The target was alkaline phosphatase from the Bacillus cereus group, possibly a single domain of it.

Target sequence: MTKQTERMLNRCKSIYLFIRNKGDVTTKELQEEYNVCQRTIQRDLRILQHNGLVFYDNCGNWKITDRKVKVA

Starting antibody Fv (VH and VL, each numbered sequentially): VH: QVQLVESGGGVVQPGRSLRLSCAASGFIFSLYRMHWVRQAPGKGLEWVALILLQSSKQYYADSVKGRFTISRDNSKNTVYLQVNTLRAEDTALYYCARVLMSRRRGDQNSMDYWGQGTLVTVSS VL: QSVLTQPPSVSAAPGQMVTISCSGSSSLFGKNPFSWYQHLPGTAPKLLIYDYGKKPSGIPDRFSGSKSGTSVTLGITGLQTGDEADYYCGTLDKSRRRFVFGGGTKLTVL

The two are predicted to dock like this:
Amino acid sequence: MTKQTERMLNRCKSIYLFIRNKGDVTTKELQEEYNVCQRTIQRDLRILQHNGLVFYDNCGNWKITDRKVKVA
Amino acid sequence: QVQLVESGGGVVQPGRSLRLSCAASGFIFSLYRMHWVRQAPGKGLEWVALILLQSSKQYYADSVKGRFTISRDNSKNTVYLQVNTLRAEDTALYYCARVLMSRRRGDQNSMDYWGQGTLVTVSS
Amino acid sequence: QSVLTQPPSVSAAPGQMVTISCSGSSSLFGKNPFSWYQHLPGTAPKLLIYDYGKKPSGIPDRFSGSKSGTSVTLGITGLQTGDEADYYCGTLDKSRRRFVFGGGTKLTVL
Repeated sequence: MTKQTERMLNRCKSIYLFIRNKGDVTTKELQEEYNVCQRTIQRDLRILQHNGLVFYDNCGNWKITDRKVKVA
Repeated sequence: QVQLVESGGGVVQPGRSLRLSCAASGFIFSLYRMHWVRQAPGKGLEWVALILLQSSKQYYADSVKGRFTISRDNSKNTVYLQVNTLRAEDTALYYCARVLMSRRRGDQNSMDYWGQGTLVTVSS
Repeated sequence: QSVLTQPPSVSAAPGQMVTISCSGSSSLFGKNPFSWYQHLPGTAPKLLIYDYGKKPSGIPDRFSGSKSGTSVTLGITGLQTGDEADYYCGTLDKSRRRFVFGGGTKLTVL
């Protein structure tokens, strides 16, 4: 696994845990927190979404799904 | 229970360096922004530095910019402040503080838990 | 030279009420939530008030926060001798990317 891929996966894990603990967050809030451009954060969110971990609501917020996930 | 314990202070000569540490427990450390704040004798609180999640960004007061470095090691639940080129005016009690986590679009910078501080004395 | 101005001291008798003001430039008050901290000498500072007058768990109802224009106010009712401390307002100055504290207010309970 490349260092680039490892950093992306660690950031995705952090984003999921952050949404789970904080609740509703916007894409803008995540860009600020992780200091990445919109394209990067949207790619991370698409990965989480395709894995059924997060969803985008009709009010502009990212939320966790009801899927139970073990986080190591 | 949330705990923050600072260490690494001491008496040093001007121009020298110290590394301050803040060991965290009782919460998921990696999900919280962390501050350093100091108080010089007879003075008020002065904000020093802030670090965001995953060490993604660091911010510094103008008085310390270029001399101090904030860092974190999430595997050790620890935030650090490297204090270089120390001056007499850096003499202070140094606190670390956790940023509260607001459940909604709210405050992202208020400091809900603080340590007891570690004293740095810069004396010739 | 704090950009947030607080009175240097206030005093009142036990059981009375005080307010502590914190004012500054309009640029600090538009988007930046304010917080209030109690600092008893020899102890860690303690968060009393954050965002929109909210209180962390364990802060008594006699502490309150409000805002108006370019000023925020900490209110303390039913003063107790244990309230004698330094009080600081604080906020993130997003335009300068830094946190700022007020100069502090010493509360004396007579």

All structures and outcomes below were computed rather than measured, so they are plausible predictions that remain untested.

## Design 1

The first design combined VH Arg33Leu/Ser102Asp/Arg103Lys. In CDR-H1, Arg33 formed a salt bridge with target Glu33. In CDR-H3, Ser102 made a backbone hydrogen bond to target Lys22, and Arg103 grazed Lys22 and Gly23.

Predicted binding was much weaker, with no reliable pose, so the starting antibody remained the current lead. Losing the salt bridge was one possible cause.

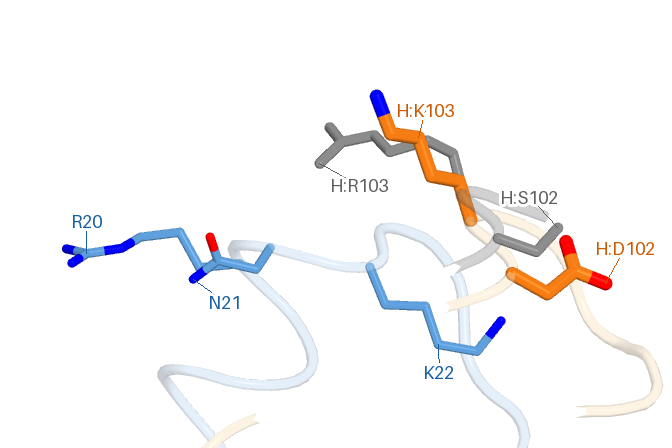
VH Arg103Lys/Ser102Asp overlaid on the starting pose near target Arg20, Asn21 and Lys22, with old side chains gray, new ones orange and target residues blue. Dashes in these pictures mark polar contacts in a single prediction; the text goes by what most predictions agree on, which may be fewer bonds.

## Design 2

VH Arg33Gly/Ser56Thr/Arg104Tyr replaced the arginines paired with target Glu33 and Asp24. It also changed Ser56 in CDR-H2, which hydrogen-bonded to target Glu33 and Asn35 and rested against Tyr34.

The result was far weaker predicted binding and an uncertain pose. Neither glycine nor tyrosine carries a positive charge, so two acidic target residues probably lost their partners.

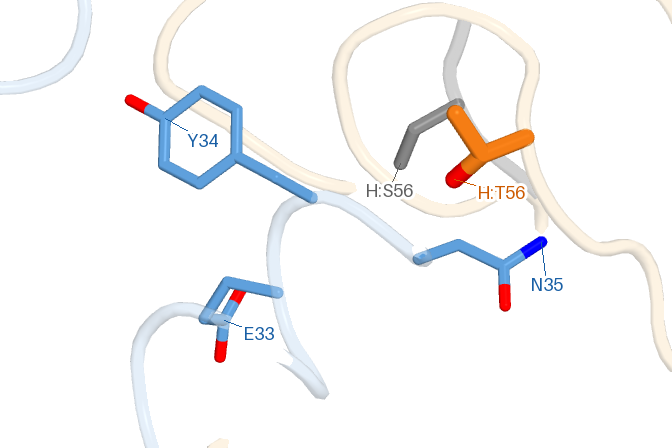
VH Ser56Thr beside target Glu33, Tyr34 and Asn35.

## Design 3

VH Leu31Arg/Leu52Lys/Leu53Gly exchanged three leucines. Leu31 lay against target Leu17, Phe18 and Asn21, Leu52 against Glu33, and Leu53 against Phe18, Glu33 and Tyr34.

Predicted binding weakened sharply, and the antibody could not be placed with confidence. Two charged side chains and a glycine were probably poor covers for this partly hydrophobic surface.

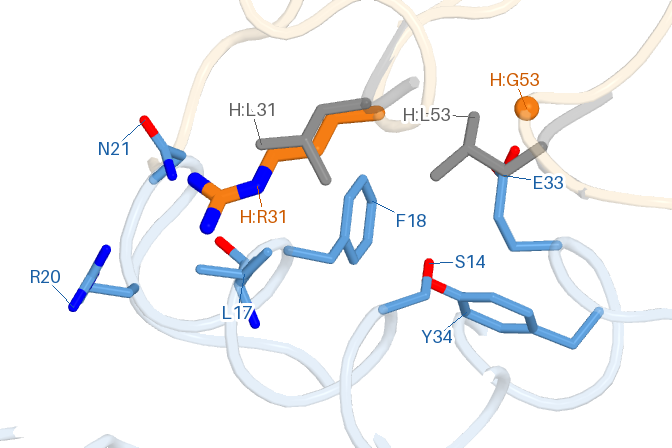
VH Leu31Arg/Leu53Gly overlaid on the starting pose near target Leu17, Phe18, Glu33 and Tyr34.

## Design 4

VH Leu31Lys changed only the leucine lying on target Leu17, Phe18 and Asn21.

This alone made predicted binding much weaker and left no dependable pose. Burying a charge against leucine and phenylalanine is costly, which suggested that VH position 31 needed a nonpolar side chain.

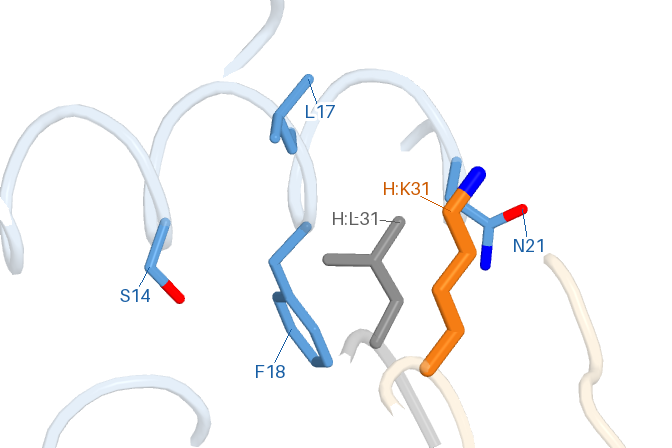
VH Leu31Lys among target Ser14, Leu17, Phe18 and Asn21.

## Design 5

VH Arg33Tyr put an aromatic ring in place of the arginine that packed against target Glu33 and paired with its charge.

Binding was predicted to be far weaker, and no convincing complex emerged. Tyrosine can donate a hydrogen bond but cannot form a salt bridge. Losing Arg33 may therefore have been enough to explain Designs 1 and 2.

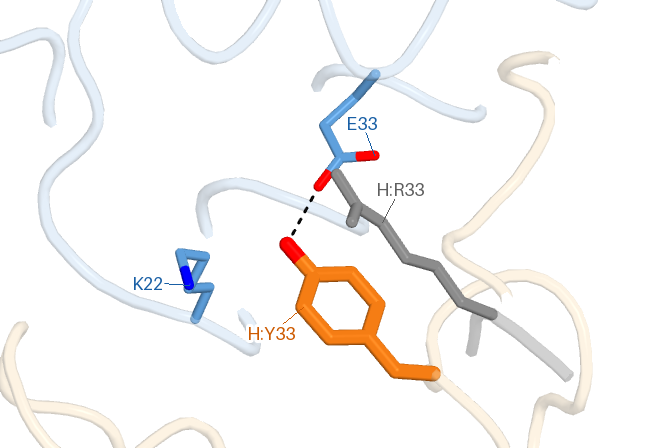
VH Arg33Tyr near target Lys22 and Glu33.

## Design 6

In VH Leu52Asn/Ser56Leu/Met101Val, the first two positions contacted the target's Glu33 to Asn35 stretch. Met101, in CDR-H3, lay across target Phe18, Asn21 and Lys22.

Much weaker predicted binding followed, with the pose unresolved. Leucine lacks the serine hydroxyl and valine has less reach than methionine, but their effects could not be separated.

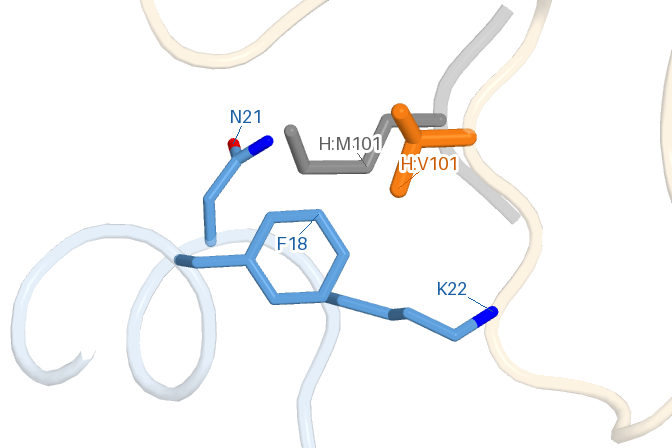
VH Met101Val facing target Phe18, Asn21 and Lys22.

## Design 7

VH Leu53Met/Ser102His/Arg105Leu altered the leucine on target Phe18, Glu33 and Tyr34 and the serine bonded to Lys22. Arg105 only brushed target Lys22, Thr26, Glu29 and Asn61.

Predicted binding was far weaker, without a trustworthy pose. Methionine preserved the nonpolar character of position 53, so its shape or either CDR-H3 change may have been responsible.

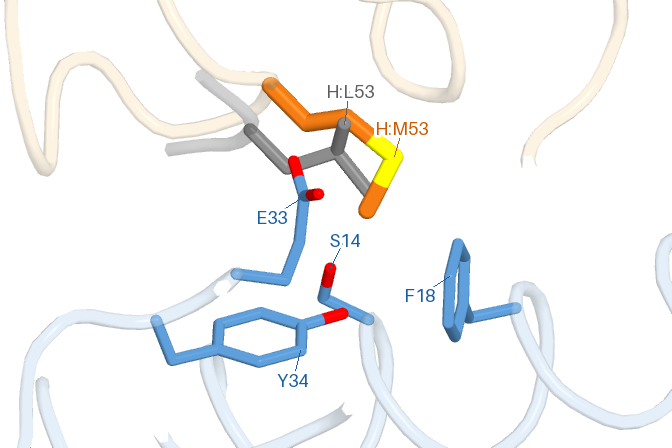
VH Leu53Met near target Ser14, Phe18, Glu33 and Tyr34.

## Design 8

This design paired VH Leu31Ile/Met101Leu with VL Tyr52Asp. Both VH residues touched target Phe18 and Asn21, while VL Tyr52 in CDR-L2 had no persistent target contact.

Predicted binding was stronger, and this became the current lead. VH Ile31 kept the packing on target Leu17, Phe18 and Asn21, VH Leu101 covered Phe18 and Asn21, and VL Asp52 made no lasting contact. The nonpolar replacements may have fitted more snugly, although no new contact explained the gain.

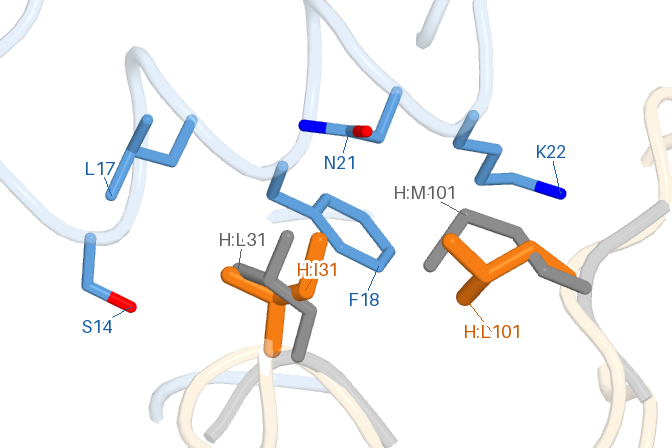
VH Leu31Ile/Met101Leu around target Leu17, Phe18, Asn21 and Lys22.

## Design 9

VH Arg33Leu/Leu53Tyr/Gly106Lys changed the salt-bridge partner of target Glu33, the leucine against Phe18 and Tyr34, and a CDR-H3 glycine that skimmed Glu29.

Relative to the current lead, predicted binding was much weaker and the pose was unreliable. The missing arginine was a likely cause, and the larger tyrosine may have added crowding.

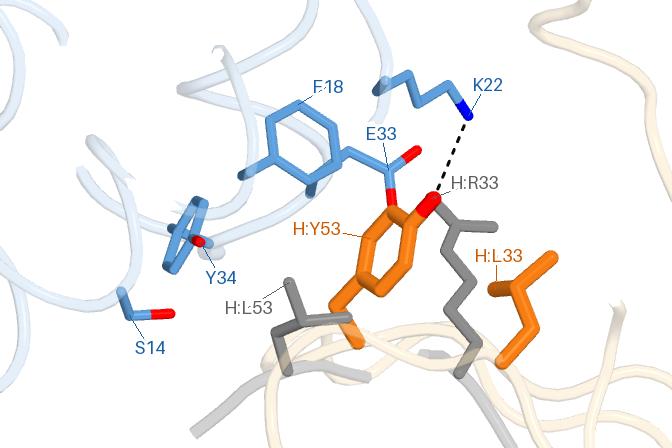
VH Leu53Tyr/Arg33Leu near target Phe18, Lys22, Glu33 and Tyr34.

## Design 10

VH Ile28Phe enlarged a CDR-H1 residue that made only glancing contact with target Asn21.

Predicted binding became weaker. The ring reached target Leu17 and VH Ile31 gained contact with target Ser14, but VH Leu52 lost its packing on target Glu33 and VH Leu53 its backbone hydrogen bond there. New contact at the edge seemed to come at the expense of the center.

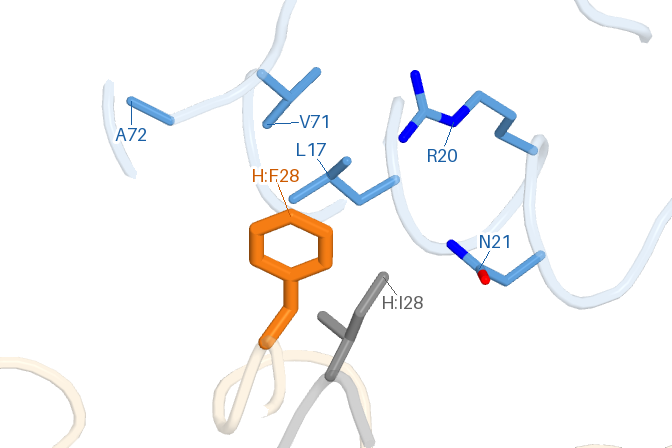
VH Ile28Phe near target Leu17, Arg20 and Asn21.

## Design 11

VH Leu52Lys/Lys57Thr/Leu101Asn replaced the leucine on target Glu33, a lysine that by now only grazed Asn35, and the leucine on Phe18 and Asn21.

The combination gave weaker predicted binding. VH Asn101 hydrogen-bonded to target Asn21 and packed on Lys22, while VH Lys52 and Thr57 made only marginal contacts. Neither VH position 101 nor Ile31 still packed on target Phe18, and VH Ser102 lost its bond to target Lys22. The new hydrogen bonds probably did not repay the lost packing.

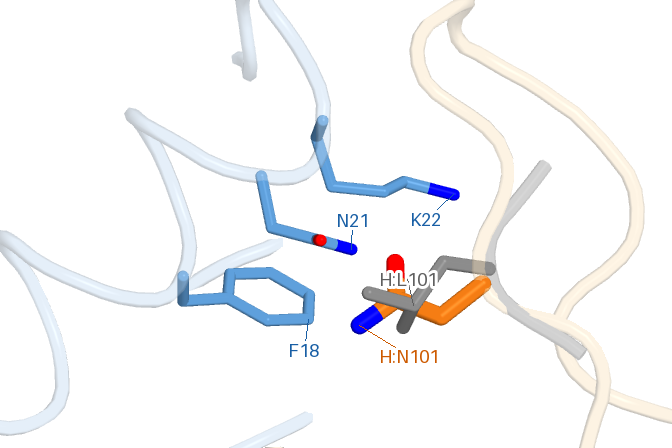
VH Leu101Asn beside target Phe18, Asn21 and Lys22.

## Design 12

VH Ser30Arg lengthened a CDR-H1 residue that scarcely reached target Ser14.

With this substitution, predicted binding was stronger, and the design took over as the current lead. The arginine hydrogen-bonded to the backbone of target Asn10 and packed along Lys13. Those contacts apparently outweighed any repulsion from the lysine's positive charge.

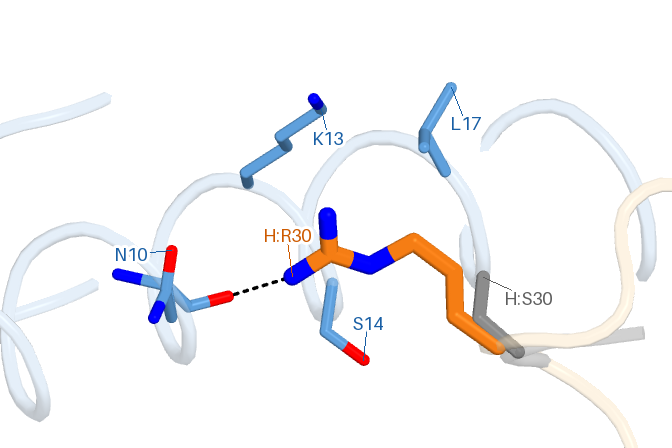
VH Ser30Arg alongside target Asn10, Lys13, Ser14 and Leu17.

## Design 13

VH Arg33Lys/Leu101Ile/Gly106Tyr changed the partner of target Glu33 and the leucine on Phe18 and Asn21. Gly106 now made a backbone hydrogen bond to target Glu29.

Predicted binding turned out much weaker. VH Lys33 kept the salt bridge and VH Ile101 packed on target Phe18 and Lys22, but VH Tyr106 had no stable contact. CDR-H2 gained contacts with target Arg11, Tyr34 and Asn35, while VH Leu52 and Leu53 lost their hold on target Glu33. Keeping the charge pair was evidently not enough when the surrounding fit changed.

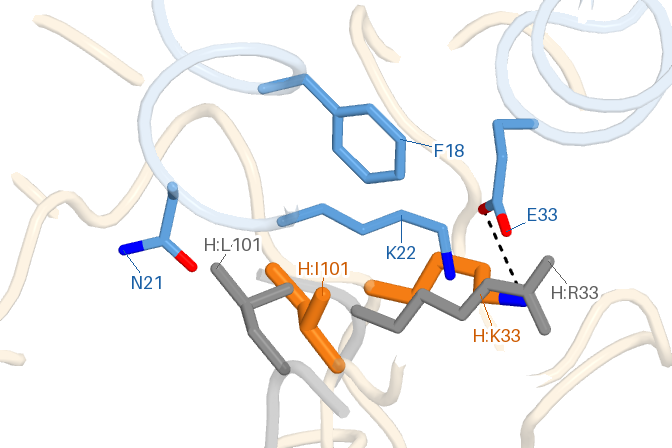
VH Leu101Ile/Arg33Lys near target Phe18, Asn21, Lys22 and Glu33.

## Design 14

VH Gln54Glu/Arg105Lys was combined with VL Arg97Lys. In the current lead, VH Gln54 hydrogen-bonded to the backbone of target Asn10 and packed on Ser14 and Tyr34. VH Arg105 bonded to target Asn61, and VL Arg97 in CDR-L3 had no consistent contact.

Stronger predicted binding made this the current lead. VH Glu54 kept the packing and hydrogen-bonded to target Ser14 instead, VH Lys105 retained the bond to target Asn61, and VL Lys97 still made no steady contact. A carboxylate is a good acceptor for a serine hydroxyl, though its contribution was not isolated.

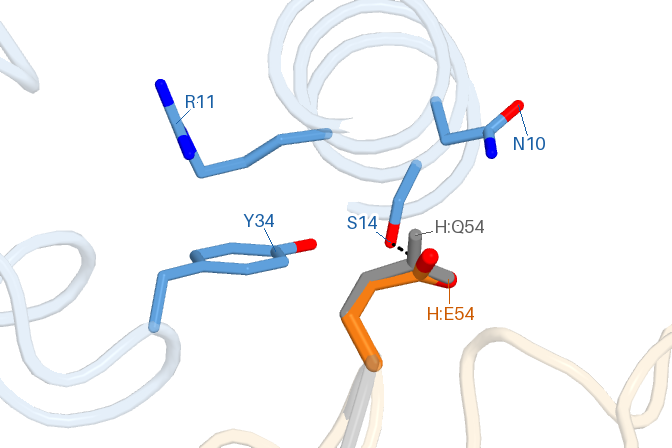
VH Gln54Glu near target Asn10, Arg11, Ser14 and Tyr34.

## Design 15

VH Arg30Glu/Tyr32Asn/Ser102Lys reversed the charge of the residue touching target Asn10, Lys13 and Leu17. Tyr32 had no regular target contact, and Ser102 bonded to target Lys22.

Predicted binding was far weaker. VH Glu30 kept only the packing on target Leu17, forming no salt bridge with Lys13. VH Asn32 made no steady contact, and VH Lys102 merely brushed target Lys22. Hydrogen bonds from VH Glu54, Arg104 and Lys105 also disappeared, suggesting a widespread loosening.

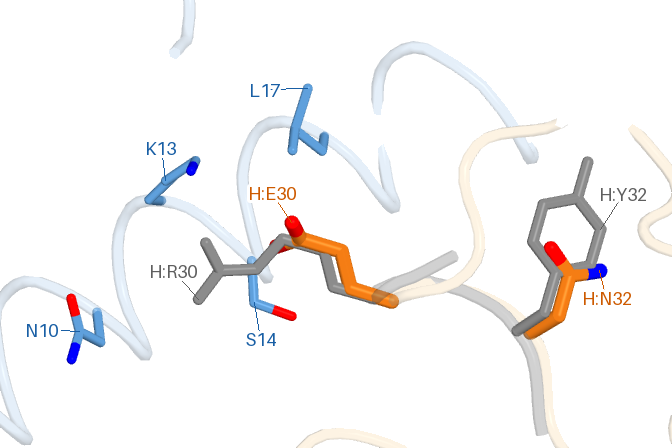
VH Arg30Glu/Tyr32Asn near target Asn10, Lys13, Ser14 and Leu17.

## Design 16

VH Ile31Val/Ser102Trp/Asp107His shortened the residue on target Leu17, Phe18 and Asn21 and enlarged the serine bonded to Lys22. It also replaced an aspartate close to the like-charged target Glu32.

Here predicted binding was much weaker. VH Val31 touched the same residues as isoleucine had, while VH Trp102 and His107 only grazed target Lys22 and Glu32, respectively. The bulky tryptophan may have displaced the loop backbone, costing its hydrogen bond.

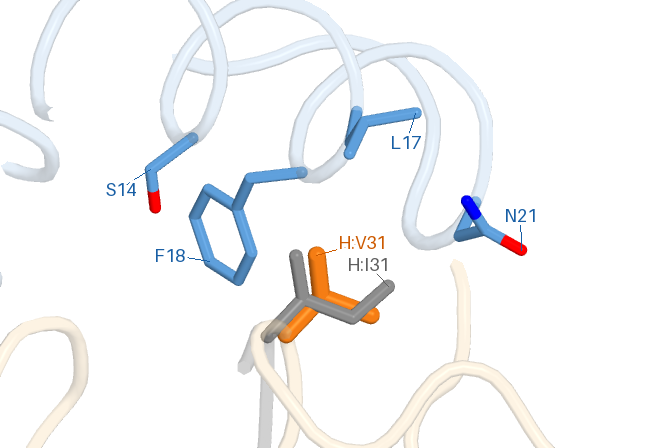
VH Ile31Val against target Leu17, Phe18 and Asn21.

## Design 17

VH Leu53Tyr/Ser56Glu/Asp107Arg changed two CDR-H2 residues that packed on target Tyr34 and hydrogen-bonded to Glu33, along with the aspartate near Glu32.

Predicted binding was much weaker, and no credible pose was found. Arginine might have complemented target Glu32, but crowding in CDR-H2, or an added negative charge near target Glu33, could have overwhelmed any benefit.

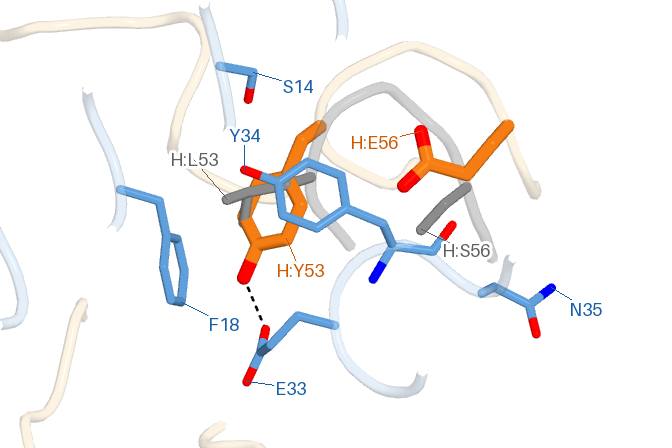
VH Leu53Tyr/Ser56Glu near target Phe18, Glu33, Tyr34 and Asn35.

## What the predictions favor

Design 14 was the best overall, with a confidently modeled interface and much stronger predicted binding than the starting antibody. It carried VH Ser30Arg/Leu31Ile/Gln54Glu/Met101Leu/Arg105Lys and VL Tyr52Asp/Arg97Lys.

Final sequence: VH: QVQLVESGGGVVQPGRSLRLSCAASGFIFRIYRMHWVRQAPGKGLEWVALILLESSKQYYADSVKGRFTISRDNSKNTVYLQVNTLRAEDTALYYCARVLLSRRKGDQNSMDYWGQGTLVTVSS VL: QSVLTQPPSVSAAPGQMVTISCSGSSSLFGKNPFSWYQHLPGTAPKLLIYDDGKKPSGIPDRFSGSKSGTSVTLGITGLQTGDEADYYCGTLDKSRKRFVFGGGTKLTVL

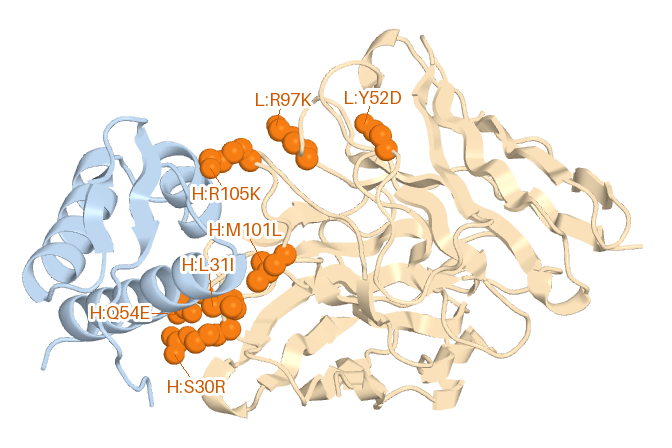
The whole final complex, with the target pale blue, the antibody pale orange and side chains that differ from the start as orange spheres.

The predictions favored medium-sized nonpolar side chains around target Phe18, supplied by VH Ile31, Leu53 and Leu101. Target Glu33 appeared to be the polar anchor, paired with VH Arg33, packed against VH Leu52 and Leu53, and hydrogen-bonded by VH Leu53 and Ser56.

At the edge, VH Arg30 was favored for reaching the backbone of target Asn10, and the best design paired VH Glu54 with target Ser14. Backbone hydrogen bonds tied VH Ser102 and Arg104 to target Lys22 and VH Gly106 to target Glu29. VH Lys105 bonded to target Asn61, and VL Arg96 formed a salt bridge with target Glu32.

The clearest things to avoid were a positive charge at VH position 31, loss of VH Arg33, and bulk at VH position 28 that disturbed the contacts with target Glu33. Replacing VH Leu52, Leu53, Ser56, Ser102 or Gly106 also always accompanied weaker predicted binding, although these positions were changed only in combinations.